Design review: a nanobody against a bacterial GAF domain-containing protein

The target is a GAF domain-containing protein from bacteria, and the sequence below may be one domain of it. GAF domains are widespread sensory and regulatory modules, many of which bind small molecules. The binder is a nanobody of 118 residues. Every structure and binding outcome here comes from a prediction model; none is a laboratory measurement. Residues are numbered sequentially along each chain as shown, not by an antibody scheme.

Target sequence: MHINPERSDRPDYDLLVRQVTSVLEGERDLTANASQFSALVYDTLSSLNWAGFYFTVPSKKGEGQDLLVGPFQGKPACARIPFGRGVCGTTAVKRETIVVPDVHAFPGHIACDSASASEIVIPVIKDDKLIGVFDIDSPKPDRFSEEDRAGLEAMLAAFIAATDF

Starting design: QVQLVESGGGLVQAGGSLRLSCAASRSDFSFIVMGWYRQAPGKQRELVADIFRGGWIRYADSVKGRFTIARDNAKNTAYLQMNSLKPEDTAVYYCNAVLDDDYATLLWGQGTQVTVSS

Here is the predicted structure of the unmutated complex.
């Protein structure tokens, strides 16, 4: 995969939602669709250094839940993140999107990739069940606007609709 | 069992101010994050503000510059100062918090009504 530096900083999210639907048509497998979705996001949005899923699993150490890394694009990342820890773990608990303009100011930030400066994490929810989170990192501070949040949430909704969990 | 108790709601004229408080029933826990959500009639519950133990804060765009969140970690209490209130701010305001425990338990208060008359 290559990153095109002329990728739009202001994507047409209506078009991208249609592209998600088209790319995922005919396949409902979670691994396949999560892999395709991560690749589509990583390829179409500018200035990203990571895009991928973490899935809810039982905690390794005690009672509770963890996030375990799933399909992604980018450099190797943290394999496991406890609920409540970092941006991803906080998103899993709060069940709403968290946009972090400066990851170095976020308390308890888990620095899986030192190149990251900003982050958006979106909960993956189906039928009121938390499946996991979708995590996107950028080396640029303040990369993710409200327009990006709304557009990415709409793209993720199309992924969820196309996928069996 | 830790409970969150909201106070400070009520009726206020547009342009006025209110201060909400959210107190934990015990002081022997710590919270990763405390925050405020609101739900207007016929609308979905929405974030108003969150404040993390380390002082990181986020605000909904609709309240930036008008509302200020703060926390007193010693009292396990969060405060929401609401200035320049508008009729659109009318809602039930709910406190929530995430415990710093093995479960990252999310707690909700029962809510407090804020009504802003025009």
């Amino acid at each position: 995969m290559h990153i095109n530096p002329e990728r739009s900083d202001r994507p047409d999210y209506d078009l991208l939602v249609r592209q998600v639907t088209s790319v995922l048509e005919g396949e409902r497998d979670l691994t396949a669709n999560a892999s395709q979705f991560s690749a589509l996001v990583y390829d179409t949005l500018s200035s990203l250094n990571w895009a991928g899923f973490y899935f809810t699993v039982p905690s390794k150490k005690g009672e509770g839940q963890d996030l375990l890394v799933g399909p992604f694009q980018g450099k190797p990342a943290c394999a496991r993140i406890p609920f409540g820890r970092g941006v991803c773990g906080t998103t899993a608990v709060k069940r709403e999107t968290i946009v972090v303009p400066d990851v170095h100011a976020f308390p308890g930030h888990i620095a899986c990739d030192s190149a990251s400066a900003s982050e958006i994490v979106i909960p993956v929810i189906k039928d009121d069940k938390l499946i996991g989170v979708f995590d996107i990192d950028s080396p640029k501070p303040d990369r993710f606007s409200e327009e990006d949040r709304a557009g990415l949430e709409a793209m993720l909704a199309a992924f969820i609709a196309a996928t069996d969990f | 069992q830790v409970q969150l108790v909201e106070s400070g709601g009520g009726l206020v004229q547009a342009g006025g101010s209110l201060r909400l408080s959210c107190a934990a029933s015990r002081s022997d826990f710590s919270f990763i994050v405390m925050g405020w959500y609101r739900q207007a009639p016929g609308k979905q519950r929405e974030l108003v503000a969150d404040i993390f133990r380390g002082g990181w804060i986020r605000y909904a765009d609709s309240v930036k510059g008008r509302f200020t969140i703060a926390r007193d970690n010693a009292k396990n209490t969060a405060y929401l100062q609401m200035n320049s209130l508008k009729p659109e701010d009318t809602a039930v305001y709910y406190c929530n918090a995430v415990l710093d425990d093995d479960y990252a338990t999310l707690l909700w208060g029962q809510g407090t009504q804020v009504t802003v008359s025009s």

The site on the target combines charged and greasy surface. T90, V93 and K94 lie on a helix, with A105 on another; I98 and V100 lie in strands; E63, G64, F83, G84, E96, T97, F106 and P107 sit in loops. In the starting design, the binder's D50 (CDR2) forms a salt bridge with K94 and its R58 (CDR2) forms one with E96, while D100 (CDR3) pairs with R85. Y37 (framework) and N96 (CDR3) hydrogen-bond to K94. F52 and W56 (CDR2) cover the patch around F106 and P107, I32 (CDR1) rests on G84, and V98, Y103, A104 and L106 (CDR3) reach V93, E63, G64 and F83. This design is the first lead, and each variant below is compared with the lead of its moment.

Under D to N at position 50, binding to the target is predicted to be worse. D50 in CDR2 forms a salt bridge with the target's K94, and the model finds no settled position for N50. The likely reason is charge: asparagine is neutral and cannot form that salt bridge. The starting design stays the current lead.

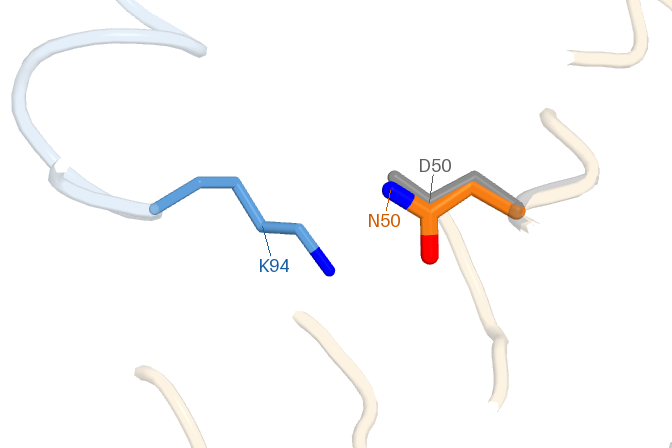
Close-up of D to N at position 50, laid onto the earlier design's pose, with the old side chain gray, the new one orange and the target's K94 blue. Here and below, any dashes link polar atoms that lie close in one sampled model; the text follows the consensus of the predictions, so the two can differ.

Our model suggests that A to P at position 104 enhances recognition of the target. A104 in CDR3 sits against the target's F83; P104 covers both F83 and G84. Elsewhere, the binder's V98 gains contact with K94, while Y37 loses its packing there and Y103 its hydrogen bond to E63. The larger nonpolar side chain plausibly helps by covering more surface. This variant becomes the current lead.

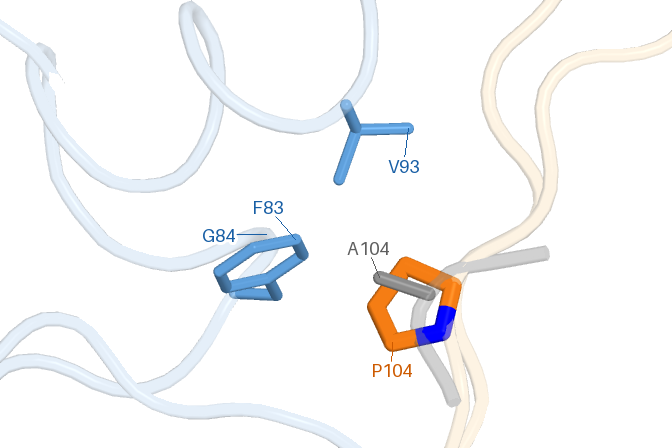
Close-up of A to P at position 104, with the target's F83, G84 and V93.

Here is what N to Q at position 96 does to this binder: it raises the predicted affinity. Both N96 and Q96, in CDR3, hydrogen-bond to the target's K94, and R58 loses a hydrogen bond to the backbone of T97. The listed contacts therefore don't explain the gain. The change is carried forward.

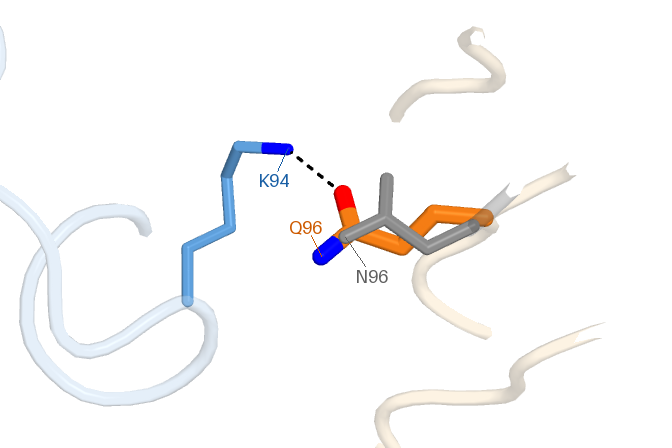
Close-up of N to Q at position 96, with the target's K94.

What happens to predicted binding with F to W at position 52 and Y to T at position 103 is that it stays roughly put. F52 in CDR2 packs against the target's T90, F106 and P107; W52 keeps T90 and F106 and trades P107 for I98. In CDR3, Y103 hydrogen-bonds to the backbone of E63 and lies on E63 and G64, whereas T103 keeps only contact with E63. A gain at one position may be offsetting a loss at the other, but the pair cannot show it. The lead is unchanged.

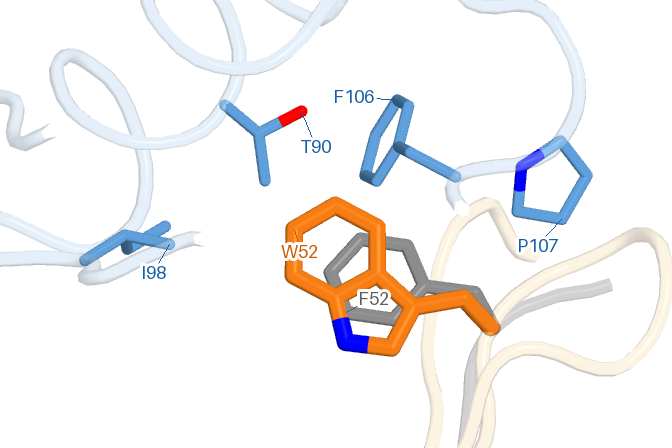
Close-up of F to W at position 52, with the target's T90, I98, F106 and P107.

Predicted binding with R to D at position 58 and Y to F at position 103 worsens, by a wide margin. R58 in CDR2 forms a salt bridge with the target's E96, and Y103 holds E63 and G64. Neither new side chain is placed with confidence. D58 brings a negative charge where the partner is also negative, which probably hurts, though the share of each change is unknown. The lead stays.

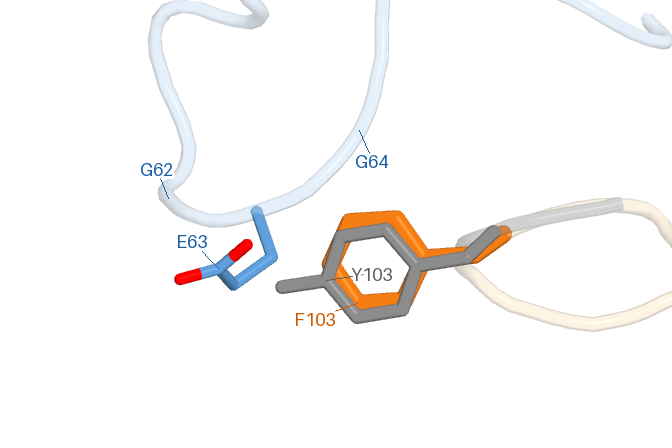
Close-up of Y to F at position 103, with the target's G62, E63 and G64.

Variant I to L at position 32 on the binder; predicted affinity roughly matched to the current lead. This CDR1 residue rests on the target's G84 before and after. The two side chains are equally greasy and similar in size, which fits the flat result. The change is not carried forward.

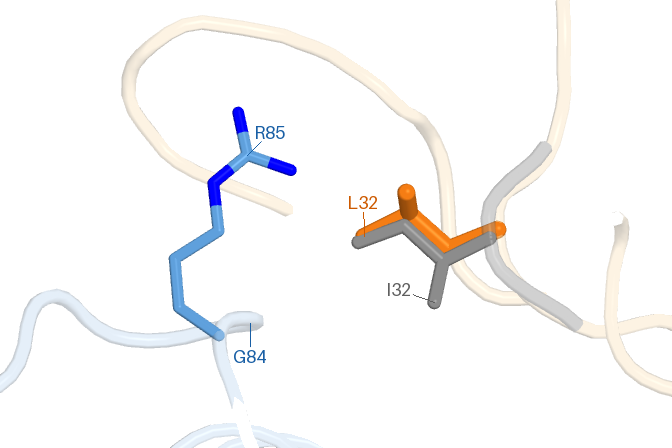
Close-up of I to L at position 32, with the target's G84 and R85.

Under Y to D at position 103 and P to G at position 104, binding to the target is predicted to be worse. D103 hydrogen-bonds to the backbone of G64 in place of tyrosine's bond to the backbone of E63 and its packing on both residues. G104 makes only faint contact with F83, G84 and V93, where P104 packs on the first two. Lost nonpolar surface is a reasonable explanation, but the changes are not separated. The lead stays.

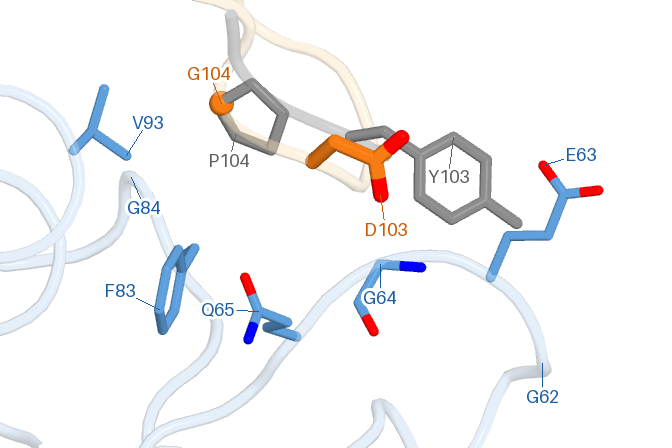
Close-up of Y to D at position 103 and P to G at position 104, with the target's E63, G64, F83, G84 and V93 among the residues drawn.

Our model suggests that V to I at position 98 does not noticeably affect recognition of the target. V98 and I98, in CDR3, both pack on the target's V93 and K94. Nearby, V33 gains contact with K94 and L106 with V93. Isoleucine is only slightly larger and just as nonpolar, in keeping with the small effect. The lead keeps V98.

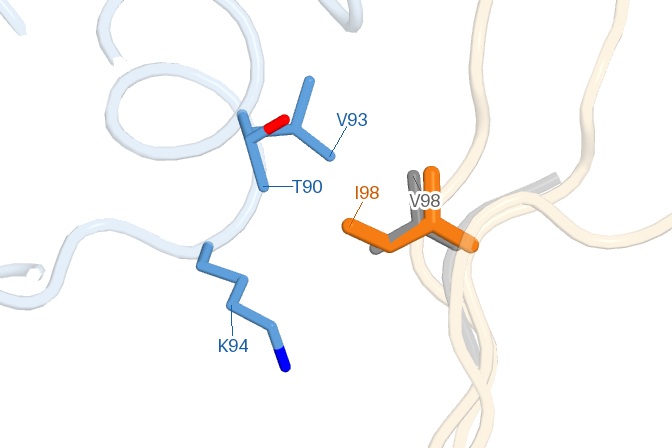
Close-up of V to I at position 98, with the target's T90, V93 and K94.

Here is what F to A at position 52 and Y to F at position 103 do to this binder: they sharply lower the predicted affinity. A52 keeps P107 but loses T90 and F106. F103 still lies on E63 and G64 but, without a hydroxyl, gives up the hydrogen bond to the backbone of E63. Much of the lost surface is at position 52, though the pair leaves the blame shared. The lead is unchanged.

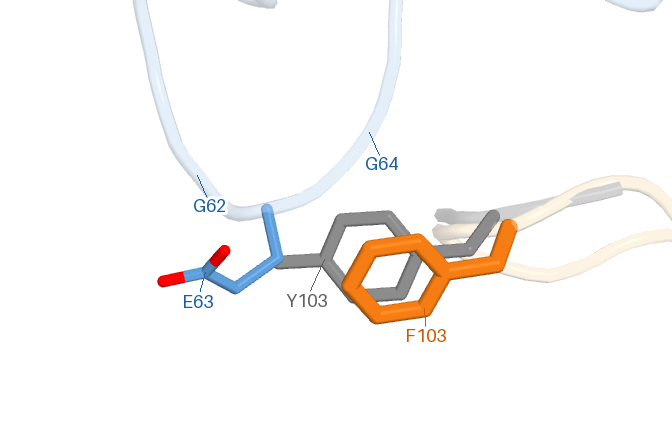
Close-up of Y to F at position 103, with the target's G62, E63 and G64.

What happens to predicted binding with L to K at position 106 is that it goes down, a long way. L106 in CDR3 packs on the target's K94; K106 instead hydrogen-bonds to the backbone of K94. Two positive charges close together probably repel each other. The lead keeps L106.

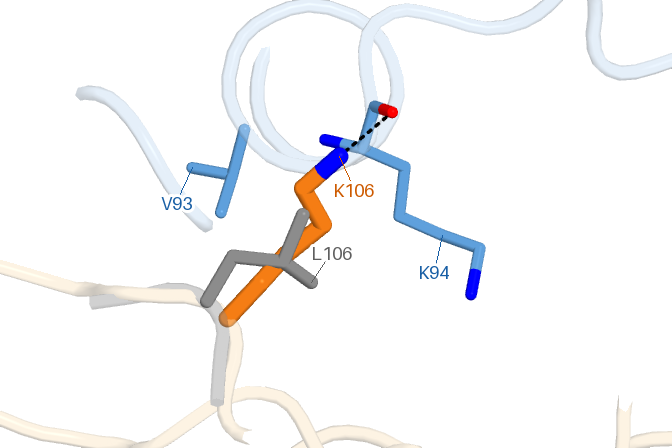
Close-up of L to K at position 106, with the target's V93 and K94.

Predicted binding with V to I at position 98 and P to A at position 104 improves. I98 keeps V93 and K94, while A104 keeps F83 and gives up G84. V33 gains contact with K94, L106 shifts from K94 to V93, and Y103 loses its hydrogen bond to the backbone of E63. Isoleucine alone is about neutral, so the gain comes from alanine or from the combination, and the contacts don't say why. This becomes the current lead, with alanine back at position 104.

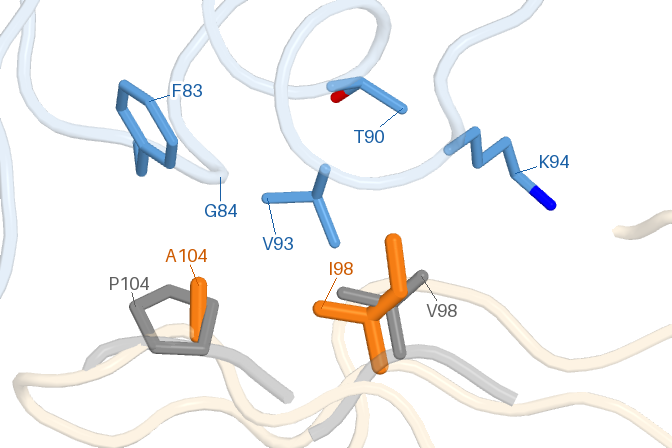
Close-up of V to I at position 98 and P to A at position 104, with the target's F83, G84, T90, V93 and K94.

Variant R to L at position 58 on the binder; predicted affinity decreased relative to the current lead. R58 forms a salt bridge with the target's E96, while L58 only grazes V99. Y103 gains a hydrogen bond to E63, evidently not enough to compensate. An uncharged leucine cannot pair with E96, the probable cause. The lead keeps R58.

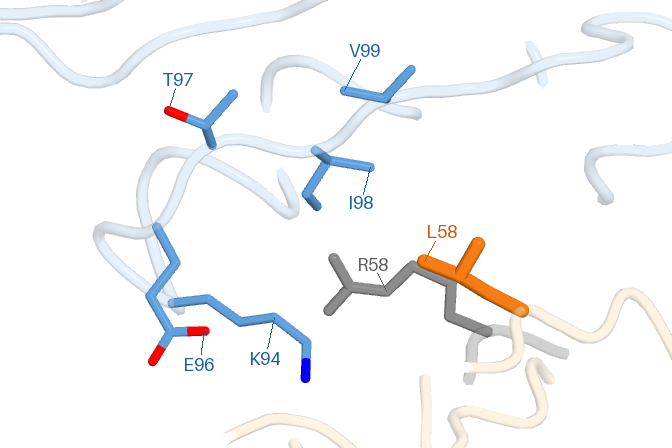
Close-up of R to L at position 58, with the target's K94, E96, T97, I98 and V99.

Under F to V at position 52, binding to the target is predicted to be much worse. V52 still touches F106 and P107 but loses T90. Valine is smaller and has no aromatic ring, so it probably fills this greasy patch poorly. The lead keeps F52.

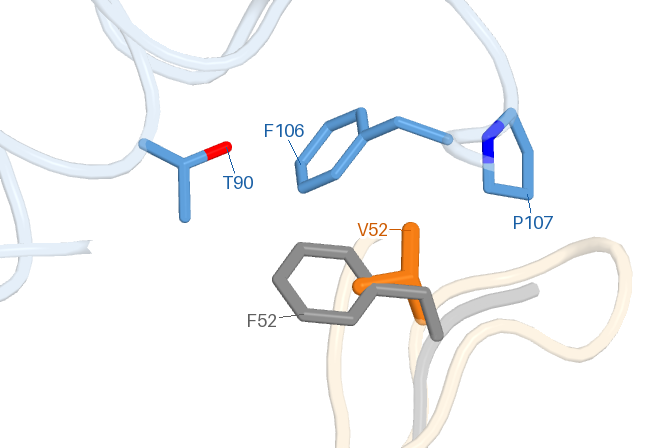
Close-up of F to V at position 52, with the target's T90, F106 and P107.

Our model suggests that D to T at position 100 strongly hinders recognition of the target. D100 in CDR3 forms a salt bridge with the target's R85; T100 has no lasting contact with the target. Threonine carries no charge to pair with arginine, which likely accounts for the drop. The lead keeps D100.

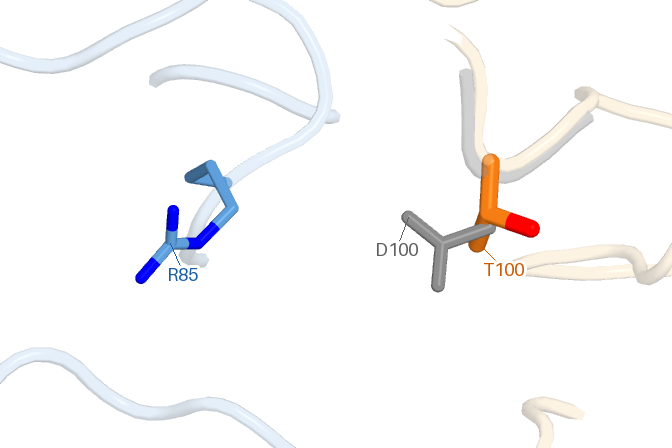
Close-up of D to T at position 100, with the target's R85.

Here is what R to S at position 58 and I to E at position 98 do to this binder: they sharply lower the predicted affinity. R58 pairs with the target's E96, and I98 packs on V93 and K94. The model commits to no position for either replacement. Serine cannot form the salt bridge, which probably contributes, but the effect of glutamate at 98 remains unisolated. The lead stays.

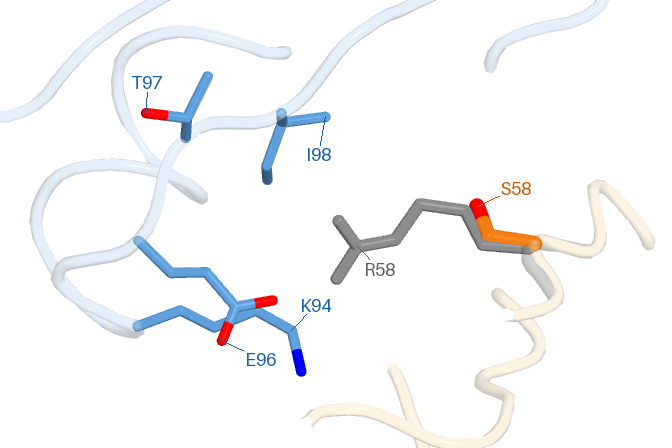
Close-up of R to S at position 58, laid onto the earlier design's pose, with the target's K94, E96, T97 and I98.

What happens to predicted binding with Q to E at position 96 is that it goes down. The binder's Q96 hydrogen-bonds to the target's K94, and glutamate replaces that bond with a salt bridge. On paper that looks like a stronger contact, so the contacts don't explain the loss. The lead keeps Q96.

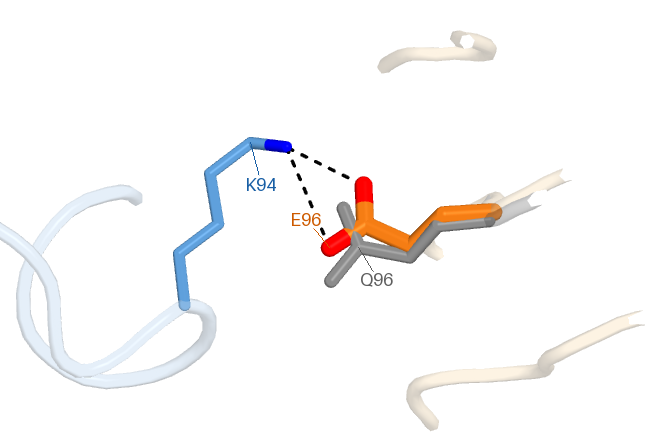
Close-up of Q to E at position 96, with the target's K94.

Predicted binding with I to L at position 32 and F to W at position 52 improves. L32 stays on G84. W52 packs on V87, T90, I98 and F106, giving up P107 but covering more of the patch. D102 gains contact with E63, and Y103 a hydrogen bond to it; V33 loses K94 and W56 loses P107. Tryptophan's larger aromatic surface is a plausible source of the gain, though the two changes arrive together. This becomes the current lead.

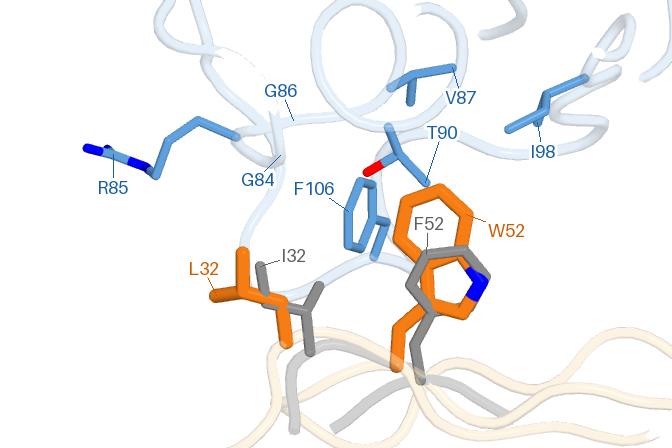
Close-up of I to L at position 32 and F to W at position 52, with the target's G84, V87, T90, I98 and F106 among the residues drawn.

Variant V to M at position 33 and D to I at position 102 on the binder; predicted affinity strongly decreased relative to the current lead. M33 in CDR1 packs on K94, which V33 only brushes, while I102 in CDR3 nearly loses the contact D102 has with E63. W52 also loses V87, and R58 loses I98. That disturbance of CDR2 may matter, but neither change can be blamed alone. The lead stays.

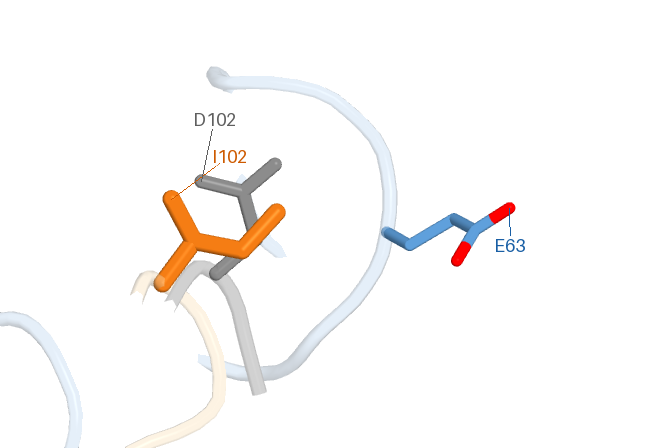
Close-up of D to I at position 102, with the target's E63.

The overall best is therefore the variant with L32 and W52 added to Q96 and I98, with A104 as in the starting design. It is predicted to bind much better than the start.

Final design: QVQLVESGGGLVQAGGSLRLSCAASRSDFSFLVMGWYRQAPGKQRELVADIWRGGWIRYADSVKGRFTIARDNAKNTAYLQMNSLKPEDTAVYYCQAILDDDYATLLWGQGTQVTVSS

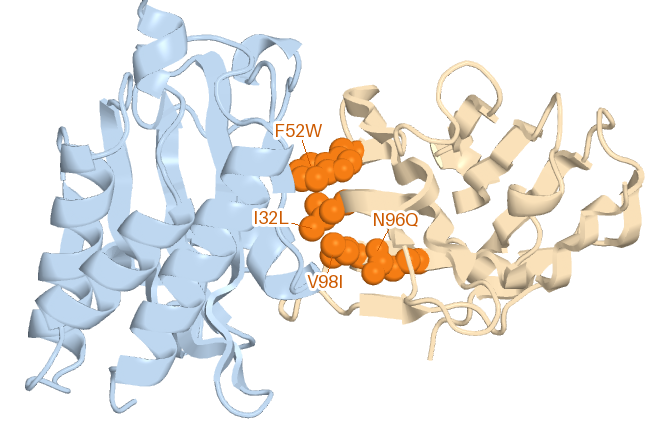
The whole final complex, with the target pale blue, the binder pale orange and the side chains that differ from the start shown as orange spheres.

What this target wants, as far as the predictions go, is charge matched at a few points around a well-filled greasy patch. They favor an acid at binder position 50 for K94, an acid at 100 for R85 and arginine at 58 for E96. Neutral replacements at 50, 100 and 58 all lose ground, and the aspartate tried at 58 does badly too, though alongside another change.

Position 52 calls for a large aromatic side chain against T90, I98 and F106. Valine alone is much worse, and alanine fares badly in a pair; tryptophan looks at least as good as phenylalanine, although it is never tested alone. Position 106 favors leucine over lysine near V93 and K94. At 96, a neutral side chain that hydrogen-bonds to K94 is preferred: glutamine ranks above both asparagine and glutamate, so adding another acid near K94 is not automatically a gain.

Other positions are looser or less certain. Isoleucine and leucine are nearly interchangeable at 32, as are valine and isoleucine at 98. At 104, proline and alanine each appear in an improvement, so the preference seems to depend on the surrounding sequence, while glycine appears only in a losing pair. Y103 touches E63 and G64 in the best design, but its changes always come with others, so its own worth is unsettled. The same holds for V33 and D102, which are best left alone until each is tested singly. Above all, the predictions advise against removing a charge that has a partner, placing lysine beside K94, or shrinking the aromatic at 52.